# Nanobody swaps against a bacterial TfoX N-terminal domain-containing protein

The target is a bacterial TfoX N-terminal domain-containing protein.

Target sequence: MAYDEKIAQRIRNQIKNLDDVREKKMFGGLAFMVNGKMSFAVGSDDVMFRIDPKIHEQEVKKAGCSTTTMGGKSYKGYIDVEKESLQKESELKYWIGLALDFNEQIMITDYKKTD

Starting nanobody, numbered sequentially along the chain: QWQLVESGGGLVQAGGSLRLSCTASGFPVSKYRTAWYRQTAGNEREWVAFILSGGFIDYAKSVKGRFTISRDNAKNTVYLQMNSLKPEDTAVYYCATTRVEGGRVYVLHWGQGTPVTVSS

In silico complex, binder last:
């Protein structure tokens, strides 16, 4: 009801060999936590992807994309992609890839701050 | 010091198979993005496949369905299984440790390369 189970299953299939993934139901959606950080979240009509903020402006121009807003605030690096723009497996894989590239980048950055 | 050493290249007939190995020393492959590239004479290197530190994999369109990348952390080795080889797969194959930032791929370390020749 609160999130599209078919898209969630397609995501699970594409990331089945990925280490350290946890799913978390939150506020009517399904978040995928990768390396302890939210990477993508499935809603009823779209999927939110957390990508490198440096590429936000170029990526958000793509069809079916908009900047995520919460409480009236826009979040650079968070893009909502309508499910109609994710129908092909290659389209879904593209956005998963961008999100996982960023997830790996922020994991390494956190390591540098500690050390 | 970090090293990447490729092996497994050689001469094979079209339709055949080869398995390339990329063995790392000085660092664990499990902690880094590893990619395979290939290069023909007079051309820029082209990306073939990658595996993220966490295990997510993708392939270039030209090799999808024929090539499989994998990793054995205990042997500190990344593999490229190449099936249904074509003459256009002839190239020197390189493994590389890479990082993505700002949408760009940066190579941290190259291997020395292993030549593959596919005869018709």
């Amino acid at each position: 009801m609160a999130y599209d189970e078919k898209i969630a299953q397609r995501i699970r299939n594409q990331i089945k060999n990925l280490d350290d993934v946890r799913e978390k139901k939150m506020f009517g959606g399904l978040a995928f936590m990768v390396n302890g950080k939210m990477s993508f979240a499935v809603g009823s009509d779209d999927v939110m992807f957390r990508i490198d903020p440096k590429i936000h402006e170029q990526e958000v121009k793509k069809a079916g994309c908009s900047t995520t807003t919460m409480g009236g605030k826009s979040y650079k690096g968070y893009i909502d992609v309508e499910k109609e723009s994710l129908q092909k497996e290659s389209e879904l894989k593209y956005w998963i890839g961008l999100a996982l590239d960023f997830n790996e980048q922020i994991m390494i950055t956190d390591y540098k701050k500690t050390d | 010091q970090w090293q990447l050493v490729e092996s497994g290249g050689g001469l094979v007939q079209a339709g055949g198979s080869l398995r390339l190995s990329c063995t790392a020393s000085g660092f664990p492959v499990s902690k880094y993005r590893t990619a395979w590239y290939r290069q023909t004479a007079g051309n820029e290197r082209e990306w073939v496949a990658f595996i993220l530190s966490g295990g997510f994999i993708d392939y270039a369109k030209s090799v999808k369905g024929r090539f499989t990348i994998s990793r054995d952390n205990a042997k500190n080795t990344v593999y490229l299984q190449m099936n249904s080889l074509k003459p256009e797969d002839t190239a020197v194959y390189y493994c590389a440790t890479t990082r993505v930032e700002g949408g760009r791929v940066y190579v941290l370390h190259w291997g020395q390369g292993t030549p593959v020749t596919v005869s018709s």

All structures and binding effects here are computed rather than measured, and may be mistaken.

## 1. Gly54→Phe + Phe56→Glu

Problem: The starting nanobody is the first reference. In its CDR2, Gly54 shares a backbone hydrogen bond with target Asp19, while Phe56 rests against target Ile15, Lys93, Ile96 and Leu100. What do these swaps do?

Solution: They are predicted to be strongly damaging, and no reliable binding pose emerges. Glutamate probably suits that largely hydrophobic patch poorly, though either swap could be responsible.

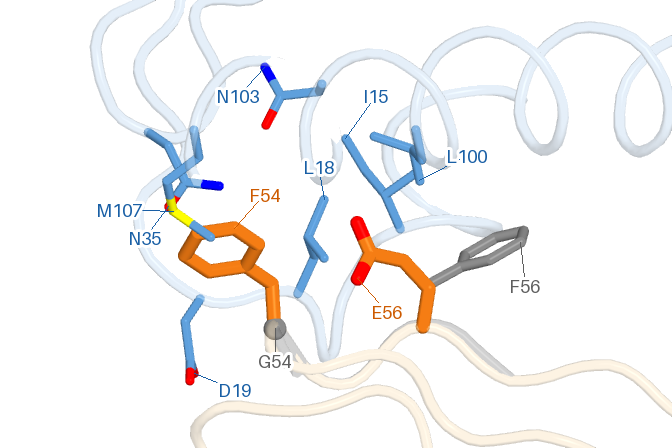
Gly54→Phe + Phe56→Glu overlaid on the reference pose near target Ile15, Asp19 and Leu100, with old side chains gray, new ones orange and target residues blue. These views use one predicted model apiece and draw its polar contacts as dashes; only those that persist from model to model count as bonds in the text.

## 2. Gly54→Asp + Phe56→Tyr

Problem: Binder Gly54, bonded to target Asp19, becomes acidic, and the Phe56 ring beside target Ile96 and Leu100 gains a hydroxyl. How does this mutant fare?

Solution: It is predicted to be severely damaging and cannot be placed with confidence. Repulsion from target Asp19, or the cost of burying a hydroxyl, may contribute.

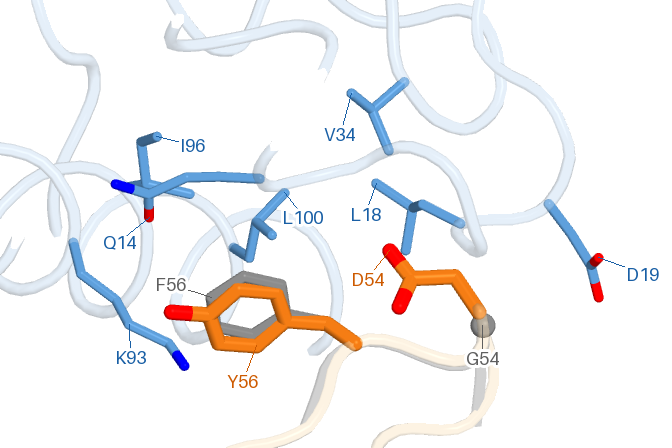
Gly54→Asp + Phe56→Tyr overlaid on the reference pose near target Asp19, Ile96 and Leu100.

## 3. Arg33→Lys + Asp58→Tyr

Problem: Arg33 in CDR1 only grazes target Asp101 and Glu104. Asp58 in CDR2 lies against target Lys93 and forms a salt bridge with it. What follows from replacing both?

Solution: A strongly damaging effect is predicted, with no dependable pose. Tyrosine lacks the charge and is much bulkier, so it may fit poorly beside target Lys93.

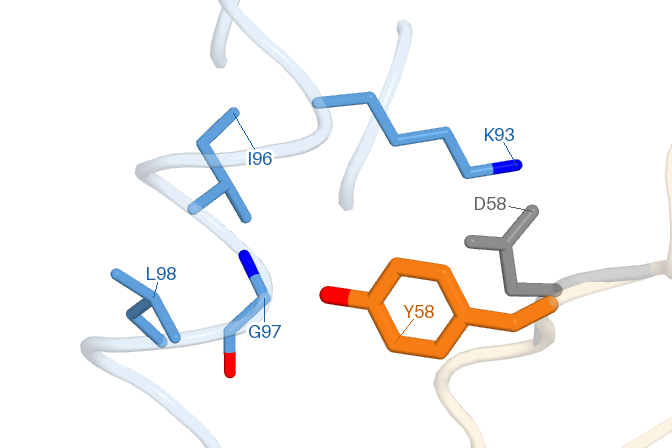
Asp58→Tyr overlaid on the reference pose near target Lys93, Ile96 and Gly97.

## 4. Ser53→Thr + Gly54→His

Problem: Ser53 in CDR2 hydrogen-bonds to target Glu104 through both backbone and side chain, and Gly54 bonds to target Asp19. What happens when both grow?

Solution: The pair is predicted to be damaging, though less so than the earlier pairs. The pose is uncertain. Threonine keeps a hydroxyl, so its extra methyl or the histidine ring may be the difficulty.

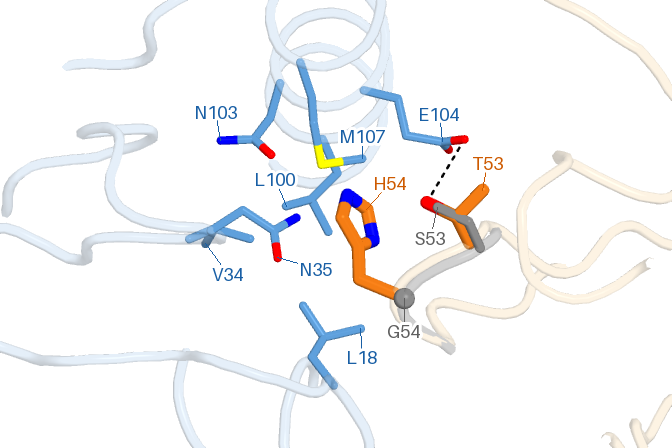
Ser53→Thr + Gly54→His near target Leu18, Val34 and Glu104.

## 5. Ser53→Arg + Gly54→Asn

Problem: The same binder residues, partners of target Glu104 and Asp19, now take a positive charge and an amide. What is the effect?

Solution: This combination is predicted to be very damaging, and it yields no convincing pose. Arginine could in principle pair with glutamate, but may be too long for the space serine occupies.

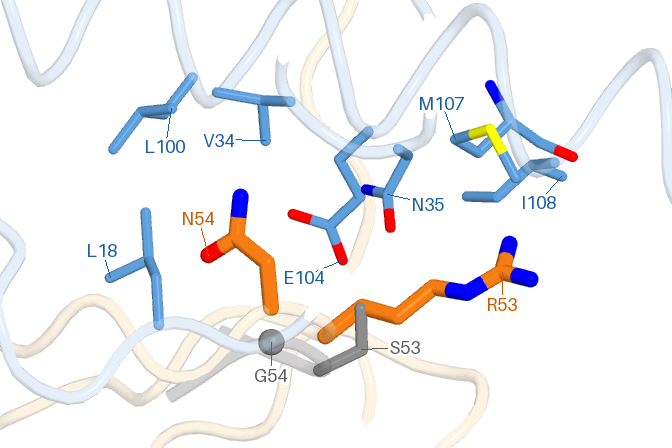
Ser53→Arg + Gly54→Asn near target Val34, Asn35 and Glu104.

## 6. Gly54→Ile + Glu101→Gln

Problem: Binder Gly54 holds target Asp19 by its backbone, and Glu101 in CDR3 forms a salt bridge with target Lys54. What comes of adding a branched hydrocarbon and removing that charge?

Solution: The mutant is predicted to be advantageous and becomes the reference. Ile54 keeps the backbone bond and nestles against target Leu18 and Val34. Gln101 gives up the salt bridge and meets target Gln105, while binder Phe56 trades target Ile15 for Leu18. Added hydrophobic packing is a plausible cause, but neither swap is tested alone.

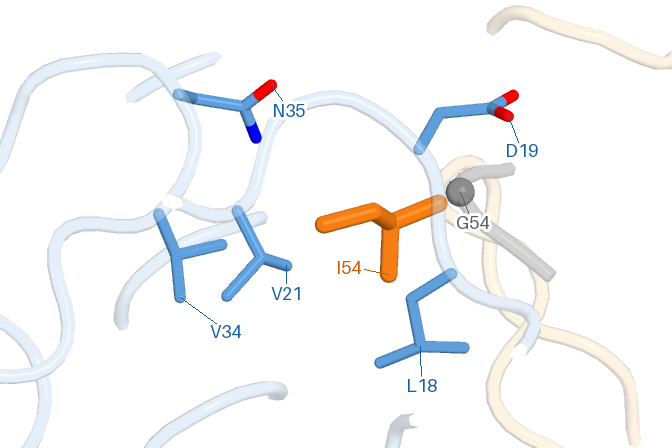
Gly54→Ile near target Leu18, Asp19 and Val34.

## 7. Gly55→Phe + Ile57→Val

Problem: In the new reference's CDR2, Gly55 brushes target Leu18, and the Ile57 backbone hydrogen-bonds to target Lys93. What if one grows and the other shrinks?

Solution: The result is predicted to be severely damaging, with no trustworthy pose. Valine can offer the same backbone bond, so suspicion falls more on phenylalanine, which may distort the loop.

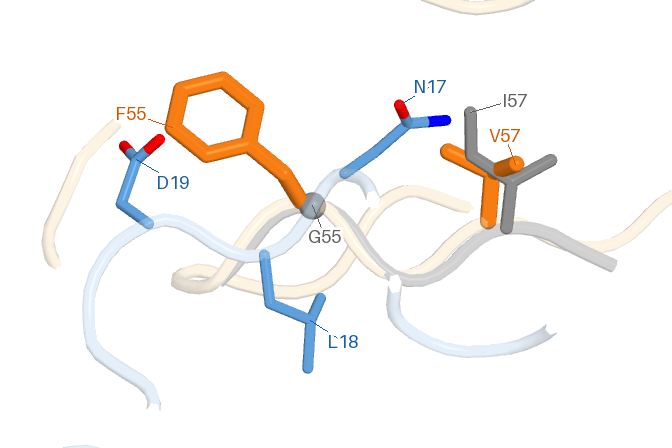
Gly55→Phe + Ile57→Val near target Asn17, Leu18 and Asp19.

## 8. Gly55→Ser + Gly102→Asp

Problem: Binder Gly55 lightly touches target Leu18, and Gly102 in CDR3 makes a backbone hydrogen bond to Asp52 in a target loop. How do polar side chains fare here?

Solution: Together they are predicted to be strongly damaging, and the binder's placement is unresolved. Both loops may rely on glycine's flexibility, and the new aspartate could repel target Asp52.

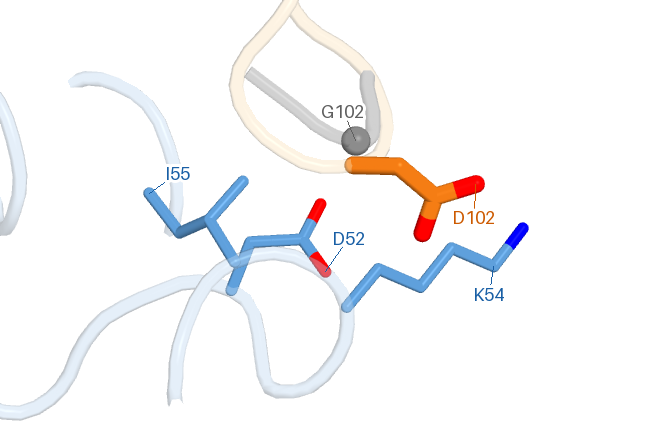
Gly102→Asp overlaid on the reference pose near target Asp52, Lys54 and Ile55.

## 9. Arg99→Leu + Gly102→Asp

Problem: In this reference's CDR3, Arg99 has no consistent target contact, while Gly102 bonds to target Asp52. What does this pairing do?

Solution: It is predicted to be very damaging. Leu99 meets target Ile108. Asp102 keeps the backbone bond and forms a salt bridge with target Lys54, but sits close to the negative target Asp52. That repulsion, or the loss of glycine, may outweigh the added contacts.

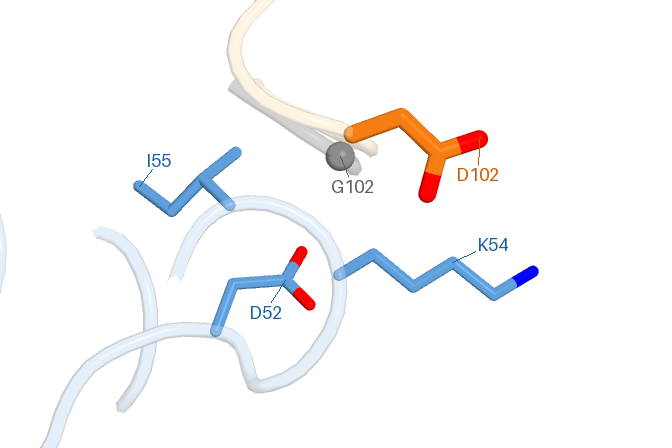
Gly102→Asp near target Asp52, Lys54 and Ile55.

## 10. Ser53→Lys + Gly103→Trp

Problem: Binder Ser53 hydrogen-bonds to target Glu104, and Gly103 in CDR3 skims target Asp52 and Ile55. What do two much larger residues bring?

Solution: The prediction is a severely damaging change, without a reliable pose. Lysine removes serine's hydroxyl, and either newcomer could crowd the interface.

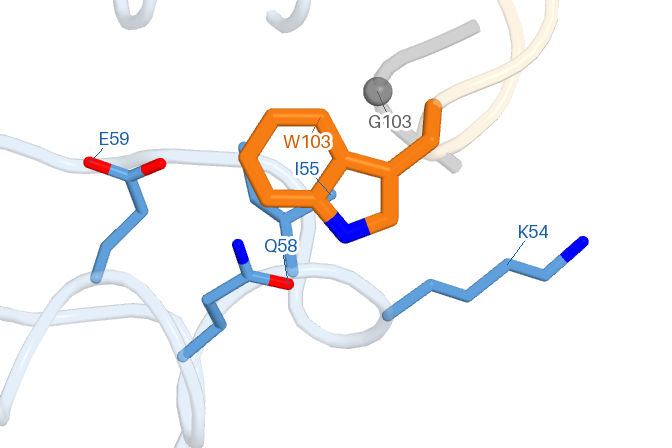
Gly103→Trp near target Lys54, Ile55, Gln58 and Glu59.

## 11. Asp58→Phe + Val100→Pro

Problem: Binder Asp58 pairs with target Lys93, and Val100 in CDR3 leans on target Asp101. How does the mutant compare?

Solution: These swaps are predicted to be strongly damaging, leaving the pose in doubt. Proline restricts the backbone and may reshape CDR3, while phenylalanine puts bulk where a small acid was.

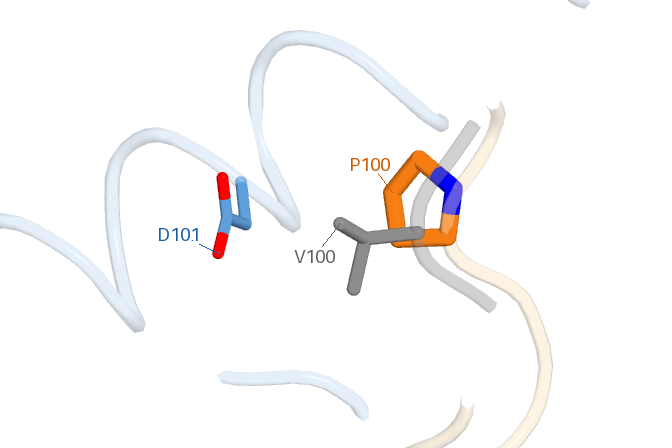
Val100→Pro overlaid on the reference pose near target Asp101.

## 12. Phe56→Trp + Gln101→Val

Problem: Binder Phe56 contacts target Leu18, Lys93, Ile96, Gly97 and Leu100, and binder Gln101 lies against target Gln105. What do a larger ring and a shorter, nonpolar side chain do?

Solution: They are predicted to be strongly advantageous, and this mutant, still carrying Ile54, becomes the reference. Trp56 keeps the ring's contacts and also reaches target Gln14. Val101 stays against target Gln105, which gains a hydrogen bond from the backbone of binder Val100. Binder Asp58 loses its salt bridge. Broader aromatic packing and a better-seated CDR3 may both contribute.

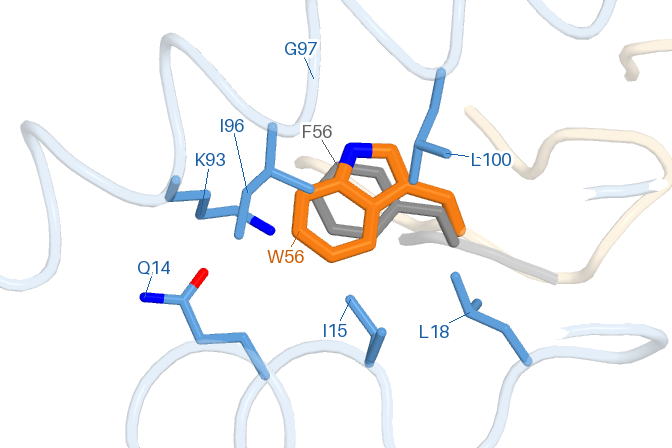
Phe56→Trp near target Gln14, Leu18, Lys93, Ile96 and Leu100.

## 13. Val100→Leu + Gly102→Ser

Problem: Binder Val100 now touches target Asp101 and bonds to target Gln105, while Gly102 bonds to target Asp52. What follows from slightly enlarging each?

Solution: Modest as they look, the swaps are predicted to be very damaging. No clear pose results. Both hydrogen bonds come from the backbone, so a small change in loop shape might disturb them.

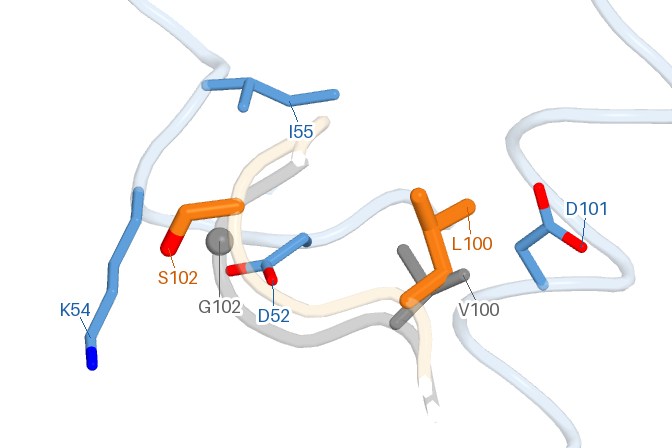
Val100→Leu + Gly102→Ser near target Asp52, Lys54 and Asp101.

## 14. Ser53→His + Gly55→Leu

Problem: Binder Ser53 hydrogen-bonds to target Glu104, and Gly55 just reaches target Leu18. How does a bulkier CDR2 fare?

Solution: It is predicted to be severely damaging. His53 bonds to target Asn35 and presses against target Glu104 and Met107. Leu55 meets target Asp19, and binder Arg33 settles against target Glu104. The new contacts probably fail to make up for serine's lost hydrogen bonds, though replacing glycine may also matter.

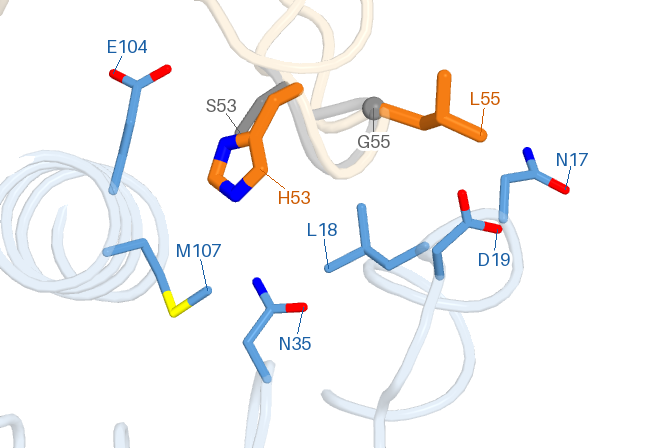
Ser53→His + Gly55→Leu near target Asp19, Asn35, Glu104 and Met107.

## 15. Gly55→Ala + Gly102→Ser

Problem: Binder Gly55 grazes target Leu18, and Gly102 bonds to target Asp52. What happens when each gains a small side chain?

Solution: The effect is predicted to be strongly damaging. Ala55 only brushes target Asn17 and Leu18, and Ser102 keeps its backbone bond, but binder Val100 loses its bond to target Gln105. These contacts hardly explain so large an effect, which may reflect backbone shapes that favor glycine.

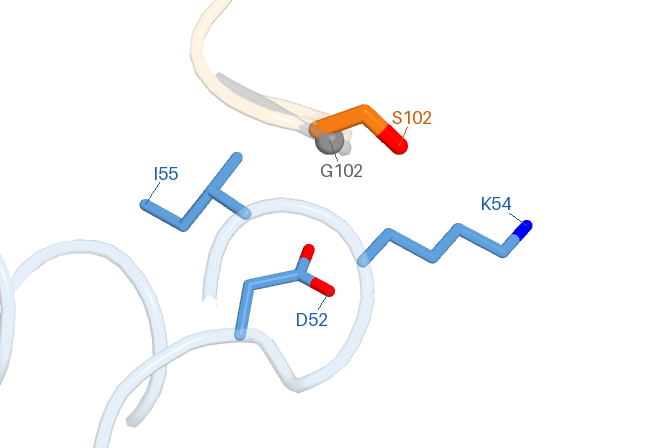
Gly102→Ser near target Asp52, Lys54 and Ile55.

## 16. Ser53→Arg + Asp58→Tyr

Problem: Binder Ser53 bonds to target Glu104, and Asp58 now rests on target Lys93 without a salt bridge. What do arginine and tyrosine do in this setting?

Solution: They are predicted to be very damaging, with no credible pose. The reference has no salt bridge at binder position 58 to lose, so added bulk or the loss of serine's bonds is the likelier cause.

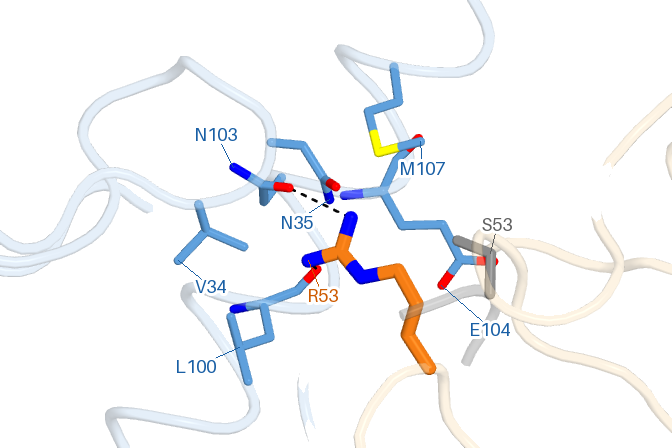
Ser53→Arg near target Asn35, Glu104 and Met107.

## 17. Leu52→Tyr + Val101→Leu

Problem: Leu52 in CDR2 sits against target Leu100 and Glu104, and Val101 in CDR3 against target Gln105. What is the effect of enlarging both?

Solution: A severely damaging outcome is predicted, and the binder cannot be placed reliably. Both residues face a helical surface of the target that may leave little spare room.

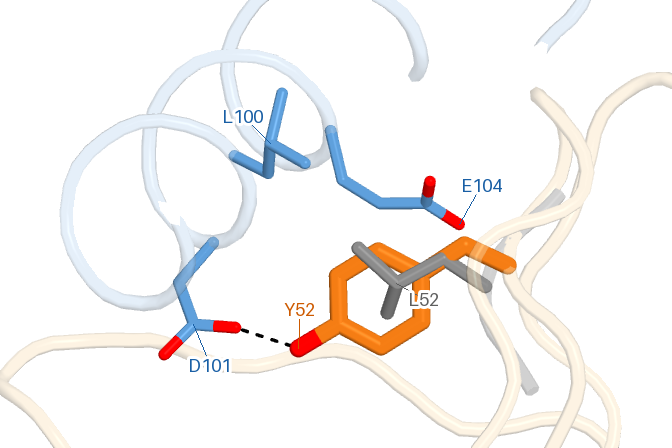
Leu52→Tyr near target Leu100, Asp101 and Glu104.

## What this target wants from a binder

The best design is mutant 12, which carries Gly54→Ile + Phe56→Trp + Glu101→Val relative to the start. Together these swaps are predicted to be strongly advantageous, although the modelled interface is only moderately confident.

Final sequence: QWQLVESGGGLVQAGGSLRLSCTASGFPVSKYRTAWYRQTAGNEREWVAFILSIGWIDYAKSVKGRFTISRDNAKNTVYLQMNSLKPEDTAVYYCATTRVVGGRVYVLHWGQGTPVTVSS

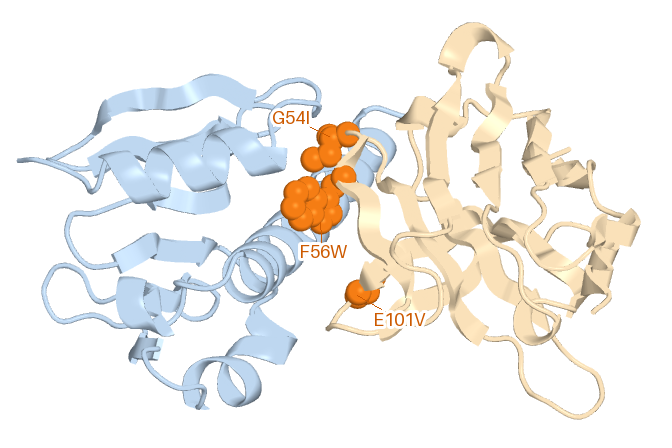
The whole final complex, with the target pale blue, the binder pale orange and the side chains that differ from the start as orange spheres.

Every mutant combines two swaps, so preferences at single positions are inferences.

In CDR2, the predictions favor hydrophobic packing alongside preserved hydrogen bonds. A large aromatic, Trp56, covers the target patch around Leu18, Ile96 and Leu100. Aliphatic Leu52 and Ile54 both touch target Leu100 in the final model. Small, polar Ser53 holds target Glu104, while the backbones of Ile54 and Ile57 hold target Asp19 and Lys93.

In CDR3, they favor compact residues: Val100 and Val101 beside target Asp101 and Gln105, and Gly102 bonded to target Asp52. The starting salt bridges appear dispensable, since the best design retains neither.

The predictions argue against replacing binder Ser53, Gly55, Val100 or Gly102, and against aromatic residues at binder positions 52, 54, 58 and 103. They also disfavor polar side chains at binder position 54, and acids facing the hydrophobic patch or target Asp52.